Engineer: The target is the bacterial tRNA threonylcarbamoyladenosine biosynthesis protein TsaE: MVKEVTLERLDVFANGLISLLTHKIVLLKGDLGAGKTTLVKAILTALKAIDQVSSPTFGIANEVQLPFETAYHLDLYRIEHSEELVQFGFEEYLYSGSYCFIEWPEIGMAYIPKAHHTIRIETIDATTRKITFI

The starting design is an 83-residue minibinder: MSSLSDEERERRYREVKREFRPLFRALFKRKKRAKKEALRKYKKGKISFKEYIEEVKKISKEYYKRKNKLRKKQKRELAKFKR

Computed backbone of the complex, before any changes:
């Protein structure tokens, strides 16, 4: 699926997207400032997120409480070596059975199961993004 | 250095990672079971939805406290064999 979406309408887009999530692992790709974090938050709101629980200091992984389950929002931007993934327990998140929204997934691709979605966000202009969902 | 070869150092490093993996998994499973029990109490009407949410937040807070302590211990053990 490919759609052009204004930043103002990201919530509407996210509400439509959650019915298409047949896998728990969702990768987010796009340049810095493209809107990856904003879209993840919109998706979590569509999933009825209640609160975010504080993660460890310098939070690579954030835990988000949904009404009846847990979701995770991971940002691997600052990970330089794959060994760091083992140290923070990346596989425990992937195999938790919970939603995992992963920004900057490239360094972790060797660990990511085949059963996942990819969202690519590309900037068209100041207010508009091209969103590809696979 | 005179006590361990590069190959022995690498083997010991991998051994520490392998030894700690089940400990981290056990902490994660403990959190998951506790949250499942809290949800069961809510569904049975023993606690309110607000009380359920407060309980799962407490469970997560304790998990991250214990995970951080365990990660610091692992980091110290790994440092013994890093070049």
């Amino acid at each position: 699926m490919v759609k052009e979406v204004t930043l103002e309408r990201l919530d509407v887009f996210a509400n439509g997207l959650i019915s298409l999530l047949t896998h728990k692992i969702v990768l987010l790709k796009g340049d810095l400032g493209a809107g990856k974090t904003t879209l993840v938050k919109a998706i979590l709101t569509a999933l009825k997120a209640i609160d975010q629980v504080s993660s460890p200091t310098f939070g690579i992984a954030n835990e988000v409480q949904l009404p009846f389950e847990t979701a995770y929002h991971l940002d691997l931007y600052r990970i330089e070596h794959s060994e760091e993934l083992v140290q923070f327990g990346f596989e425990e998140y992937l195999y938790s059975g919970s939603y995992c929204f992963i920004e900057w997934p490239e360094i972790g691709m060797a660990y990511i199961p085949k059963a996942h979605h990819t969202i690519r966000i590309e900037t068209i202009d100041a207010t508009t993004r091209k969103i590809t969902f696979i | 250095m005179s006590s361990l070869s590069d190959e022995e150092r690498e083997r010991r490093y991998r051994e520490v990672k392998r030894e700690f993996r089940p400990l981290f998994r056990a902490l994660f499973k403990r959190k998951k079971r506790a949250k499942k029990e809290a949800l069961r109490k809510y569904k049975k009407g023993k606690i309110s939805f607000k009380e359920y949410i407060e309980e799962v937040k407490k469970i997560s807070k304790e998990y991250y406290k214990r995970k951080n302590k365990l990660r610091k211990k692992q980091k110290r053990e790994l440092a013994k064999f890093k070049r």

How does it sit?

Analyst: All structures and binding outcomes here are computed predictions, not measurements. Two binder helices lie against the target. On the first, Phe28 rests on target Tyr72, Glu92 and Ser96, while Lys31 and Lys35 pair with target Glu63. Binder Leu39 and Tyr42 join Phe49, from the second helix, around target Phe68. Further along, binder Ser60 and Tyr64 hydrogen-bond to target Glu63.

Engineer: What does K32R/I53M do?

Analyst: The modelled interaction gets weaker. Binder Met53 keeps the isoleucine's contact with target Ile50 and adds Gln65, but Arg32 loses the lysine's hydrogen bond to the target's Ser96 backbone. That loss may outweigh the extra packing. The starting design remains the baseline.

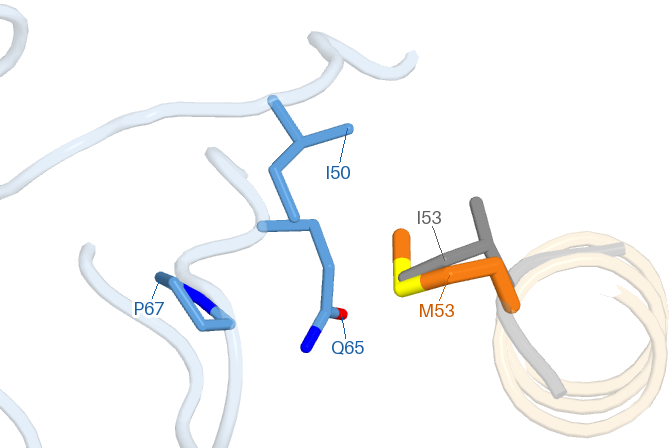
I53M beside target Ile50, Gln65 and Pro67, with the old side chain gray, the new one orange and target residues blue. Each close-up shows one of several predicted models, with close polar atoms joined by dashes; the description keeps to bonds found in a majority of the models.

Engineer: And R25K/R71N?

Analyst: This design is more likely to bind, by the model, and becomes the baseline. Binder Lys25 settles against target Glu92, where arginine had no lasting contact, and Asn71 gives up a faint touch on target Gln87. Binder Lys17 gains a hydrogen bond to that glutamine, though some contacts elsewhere disappear.

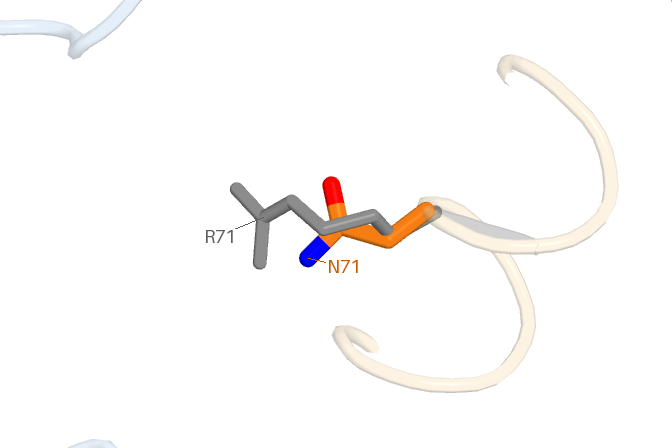
R71N, with the old binder laid onto the new pose and no target residue near enough to draw.

Engineer: What about F28L/K32Y?

Analyst: Predicted binding weakens. Binder Phe28 spans target Tyr72, Glu92, Tyr93 and Ser96, whereas leucine reaches only Glu92. Binder Tyr32 also holds Ser96 more loosely than lysine does. A broad ring probably suits this tyrosine-lined patch better.

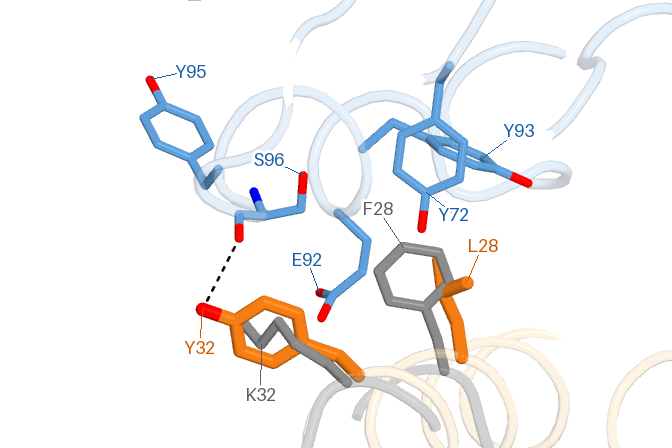
F28L/K32Y with target Tyr72, Glu92, Tyr93, Tyr95 and Ser96.

Engineer: How does K17L/K29W fare?

Analyst: The modelled interaction gets stronger, so both substitutions carry forward. Binder Leu17 lies against target Gln87 without lysine's hydrogen bond, and position 29 makes no stable contact before or after. The benefit may be indirect, as binder Arg21 gains a salt bridge to target Glu92, while Lys32 regains its bond to target Ser96 and Phe49 its contact with target Ile50.

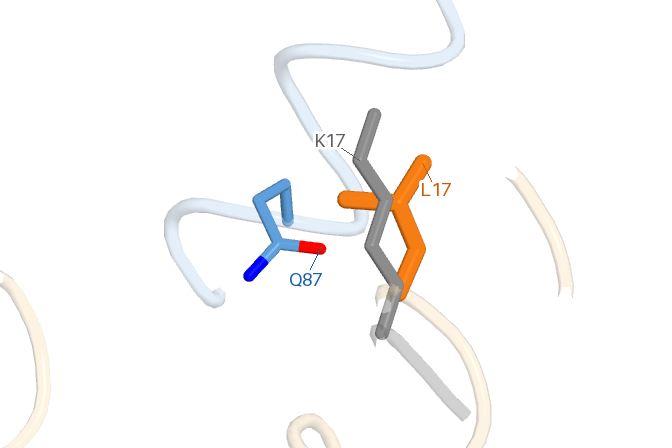
K17L beside target Gln87.

Engineer: What happens with F28Y/Y52F?

Analyst: Binding is far less likely, by the model. The binder gains a hydroxyl on its closely packed ring at 28 and loses one at the lightly touching position 52. Burying the new hydroxyl could be costly, but the binder's placement is too uncertain to tell.

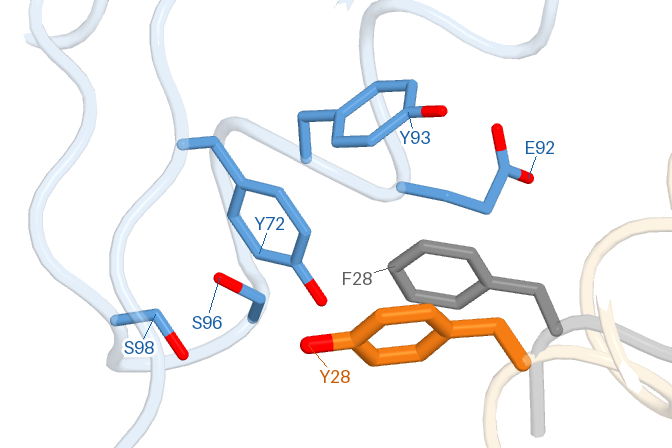
F28Y among target Tyr72, Glu92, Tyr93, Ser96 and Ser98.

Engineer: And F49M/V56H?

Analyst: The modelled interaction gets much weaker. Binder Met49 keeps target Pro67 and Phe68 but loses Ile50, which the ring reached. Binder His56 stays on target Gln65 and bonds to Thr70, while binder Lys35 loses its bond to Gln65. Either substitution could be responsible.

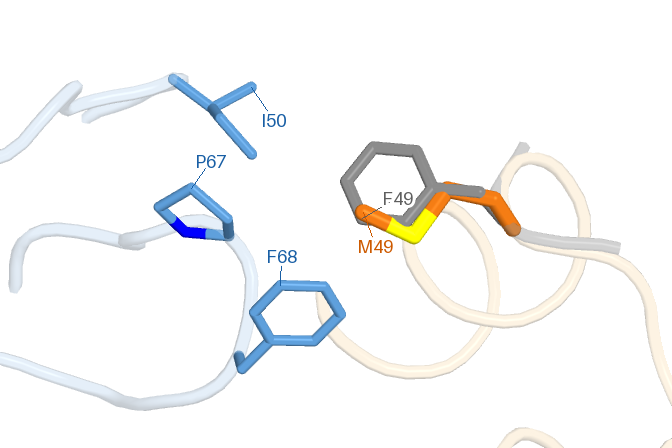
F49M with target Ile50, Pro67 and Phe68.

Engineer: What does the F49L/S60N trial show?

Analyst: A large drop in predicted binding. Binder Leu49 has no steady hold on the target's Ile50, Pro67 and Phe68, suggesting that hydrophobicity without the ring's shape is insufficient. Binder Asn60 still touches target Val53 but lacks serine's hydrogen bond to Glu63.

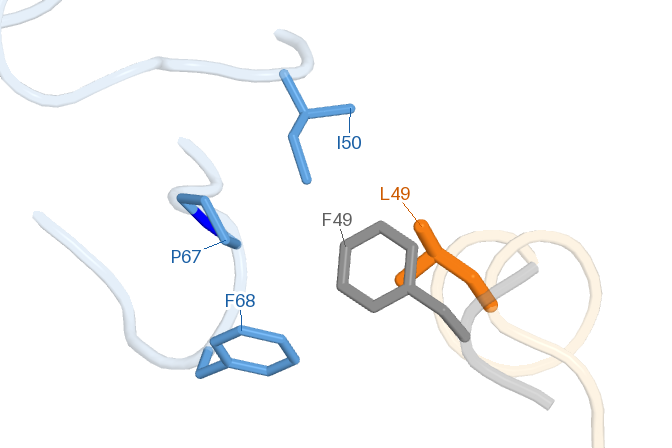
F49L with target Ile50, Pro67 and Phe68.

Engineer: How about R14Y/L17V?

Analyst: The modelled interaction is about the same, and the baseline stays. Binder Tyr14 leans on target Glu83, which arginine only grazed, and Val17 keeps leucine's contact with target Gln87. A slightly smaller aliphatic group seems tolerable there.

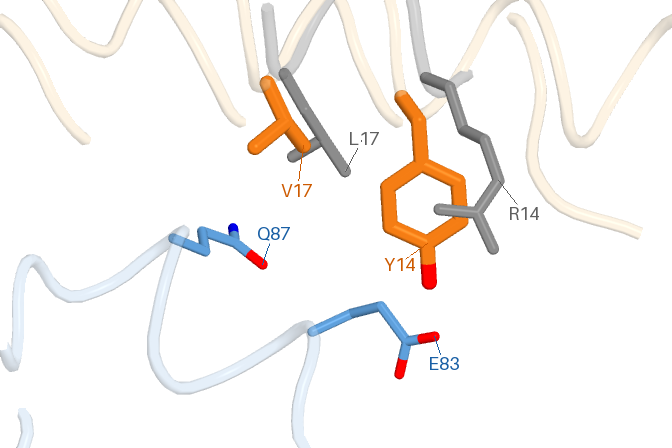
R14Y/L17V beside target Glu83 and Gln87.

Engineer: And K25R/K67G?

Analyst: Predicted binding hardly changes, so neither is kept. Binder Arg25 adds a salt bridge to target Glu92, and position 67 remains marginal. Binder Lys31 and Ser60 lose hydrogen bonds, perhaps offsetting the gain.

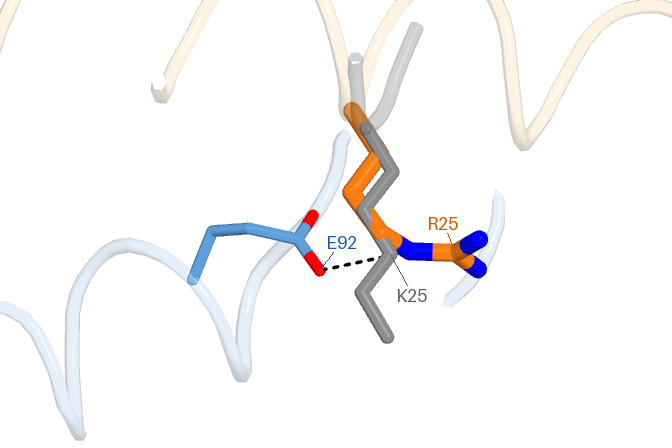
K25R beside target Glu92.

Engineer: What comes of R14D/K25E?

Analyst: The design is less likely to bind, by the model. Binder Glu25 puts a negative charge beside target Glu92, where lysine was complementary, so repulsion is plausible. Binder Asp14 also loses arginine's faint contact with target Glu83.

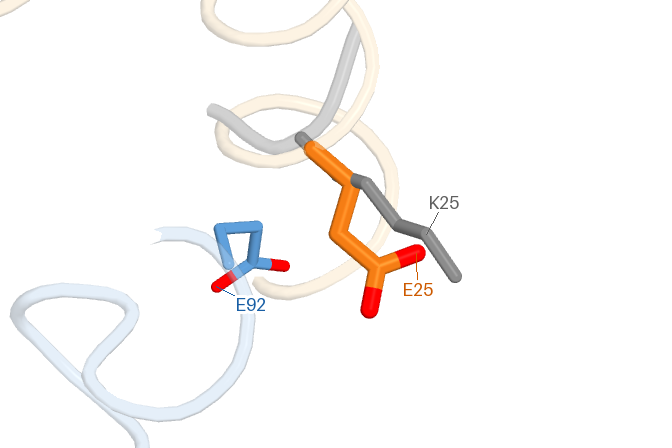
K25E beside target Glu92.

Engineer: What about F49V/V56H?

Analyst: The modelled interaction gets far weaker. No reliable placement emerges, so the new contacts are unknown. Valine is probably too short to cover the target's Ile50, Pro67 and Phe68, and histidine may crowd target Gln65.

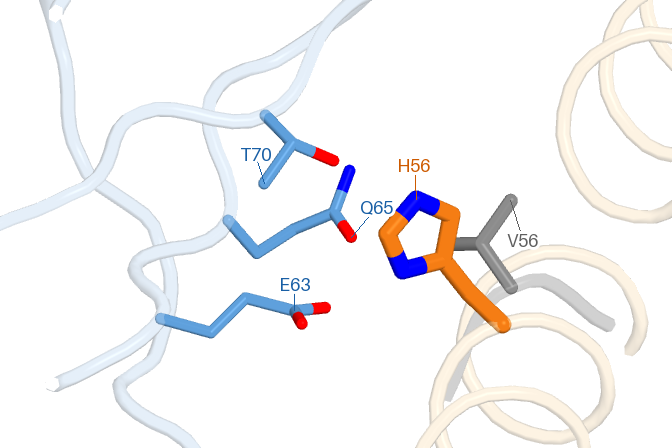
V56H with target Glu63, Gln65 and Thr70.

Engineer: How does K57R/Y64M do?

Analyst: It weakens predicted binding. Binder Arg57 preserves the salt bridge to target Asp51, but Met64 loses tyrosine's packing and hydrogen bond with target Glu63 and merely brushes Ala61. The missing tyrosine looks the likelier cause.

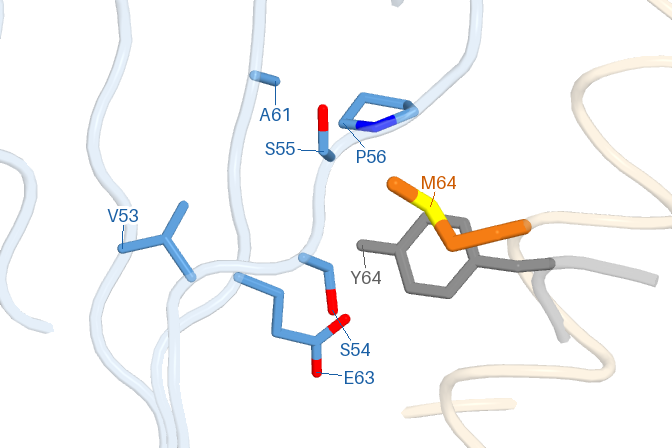
Y64M with target Val53, Pro56, Ala61, Glu63 and their neighbors.

Engineer: And L17A/L39F?

Analyst: By the model, binding is much less likely. Binder Ala17 touches target Val86 instead of Gln87, while Phe39 meets target Phe68 as leucine did. Alanine may be too small or phenylalanine too bulky, but the contacts, including gains elsewhere, don't explain so large a drop.

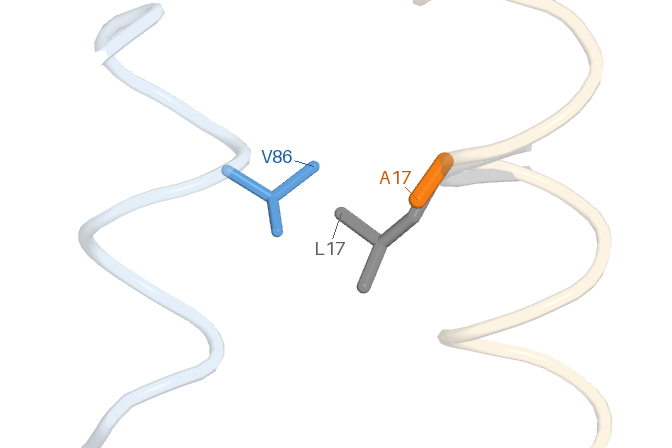
L17A near target Val86, with the old binder laid onto the new pose.

Engineer: What does L17F/L39I give?

Analyst: A weaker modelled interaction. Binder Ile39 stays on target Phe68. Binder Phe17 covers target Val86 as well as Gln87, while binder Arg21 loses Val86, possibly displaced by the ring.

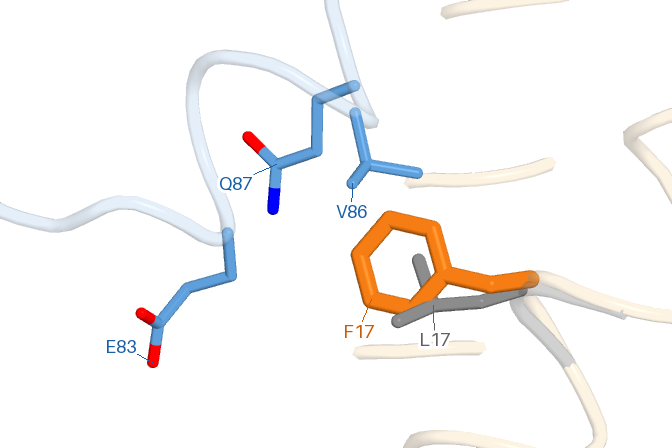
L17F near target Glu83, Val86 and Gln87, with the old binder laid onto the new pose.

Engineer: And K31V/Y42N?

Analyst: Predicted binding gets weaker. Short, uncharged Val31 loses the binder lysine's salt bridge to target Glu63 and hydrogen bond to Tyr72. Binder Asn42 only skims target Phe68, where tyrosine packed, and binder Lys35 loses its hydrogen bonds. Both substitutions plausibly contribute.

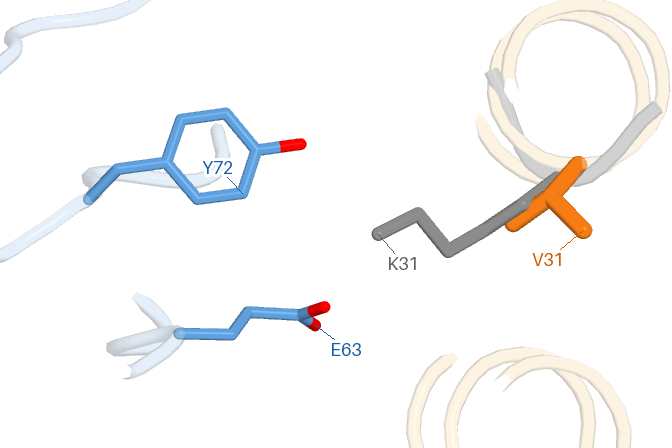
K31V with target Glu63 and Tyr72.

Engineer: What happens with K25I/N68R?

Analyst: The model makes this one less likely to bind. Binder Ile25 still touches target Glu92 but offers no positive charge, which may matter. Binder Arg68 gains only a glancing contact with target Pro56.

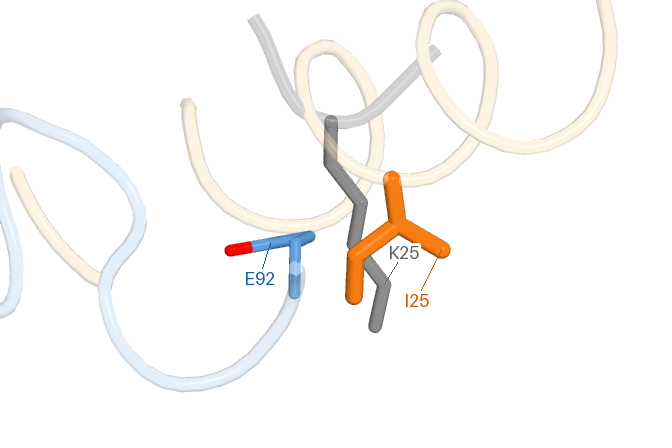
K25I beside target Glu92.

Engineer: How about L17F/Q74V?

Analyst: The modelled interaction weakens. Binder Phe17 keeps target Gln87 and adds Glu83, while position 74 scarcely meets Gln87 either way. Both trials with Phe17 fare worse, hinting that the ring fits poorly, though neither isolates it.

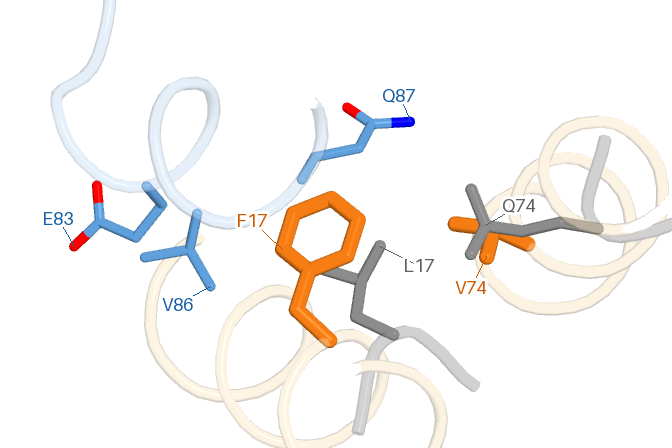
L17F/Q74V with target Glu83, Val86 and Gln87.

Engineer: And F28H/K31R?

Analyst: Predicted binding is far weaker. Binder Arg31 preserves lysine's links to target Glu63 and Tyr72. Binder His28 bonds to the target's Glu92 backbone but loses Tyr72, Tyr93 and Ser96. A polar bond apparently cannot replace that broad packing.

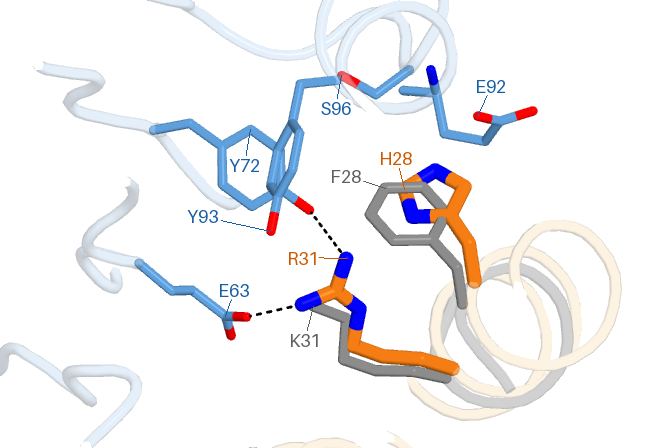
F28H/K31R with target Glu63, Tyr72, Glu92, Tyr93 and Ser96.

Engineer: What does K57M/S60T do?

Analyst: The modelled interaction gets stronger, making this the baseline. Binder Met57 gives up the salt bridge to target Asp51 but lies along Asp51, Gln52 and Gln65. Binder Thr60 keeps target Val53 and trades its hydrogen bond to Glu63 for packing. Binder Lys61 also reaches Val53, and Tyr13 bonds to target Gln87. A closer fit against the target's strands may outweigh the lost polar bonds.

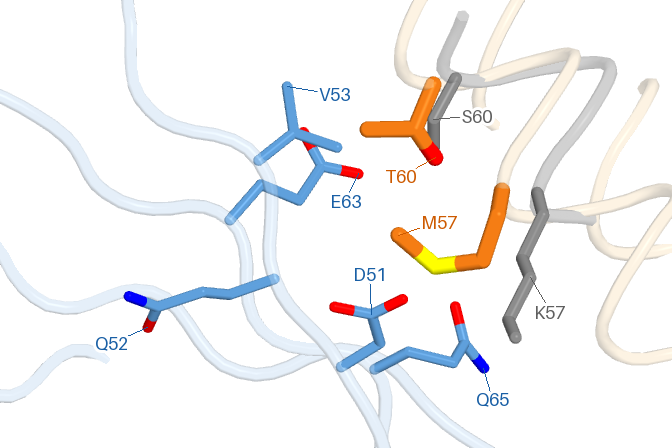
K57M/S60T with target Asp51, Gln52, Val53, Glu63 and Gln65.

Engineer: Which design is best overall?

Analyst: The one carrying K17L/R25K/K29W/K57M/S60T/R71N. Its interface is confidently predicted, and by the model it is far more likely to bind than the start: MSSLSDEERERRYREVLREFRPLFKALFWRKKRAKKEALRKYKKGKISFKEYIEEVMKITKEYYKRKNKLNKKQKRELAKFKR

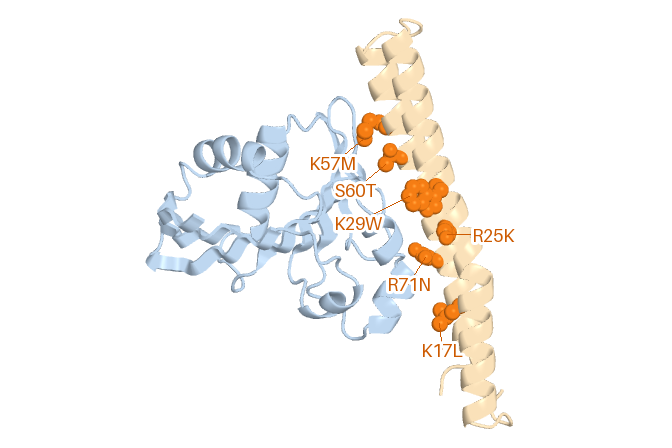
The final complex, with the target pale blue, the binder pale orange and side chains that differ from the start as orange spheres.

Engineer: What does this target want from a binder?

Analyst: Substitutions come in pairs here, so single-position preferences are inferences. The predictions favor two binder phenylalanines, Phe28 against target Tyr72 and Tyr93, and Phe49 against target Ile50, Pro67 and Phe68, supported by binder Leu39 and Tyr42. Around target Glu63 they favor positive charges at binder positions 31 and 35, plus the hydrogen-bonding Tyr64. They also favor lysine or arginine at 25 facing target Glu92, a medium aliphatic residue at 17, and Met57 with Thr60 along the target's strands.

They disfavor replacing either phenylalanine, removing Lys31, Tyr42 or Tyr64, and giving the binder glutamate or isoleucine at 25, histidine at 56, or alanine or phenylalanine at 17.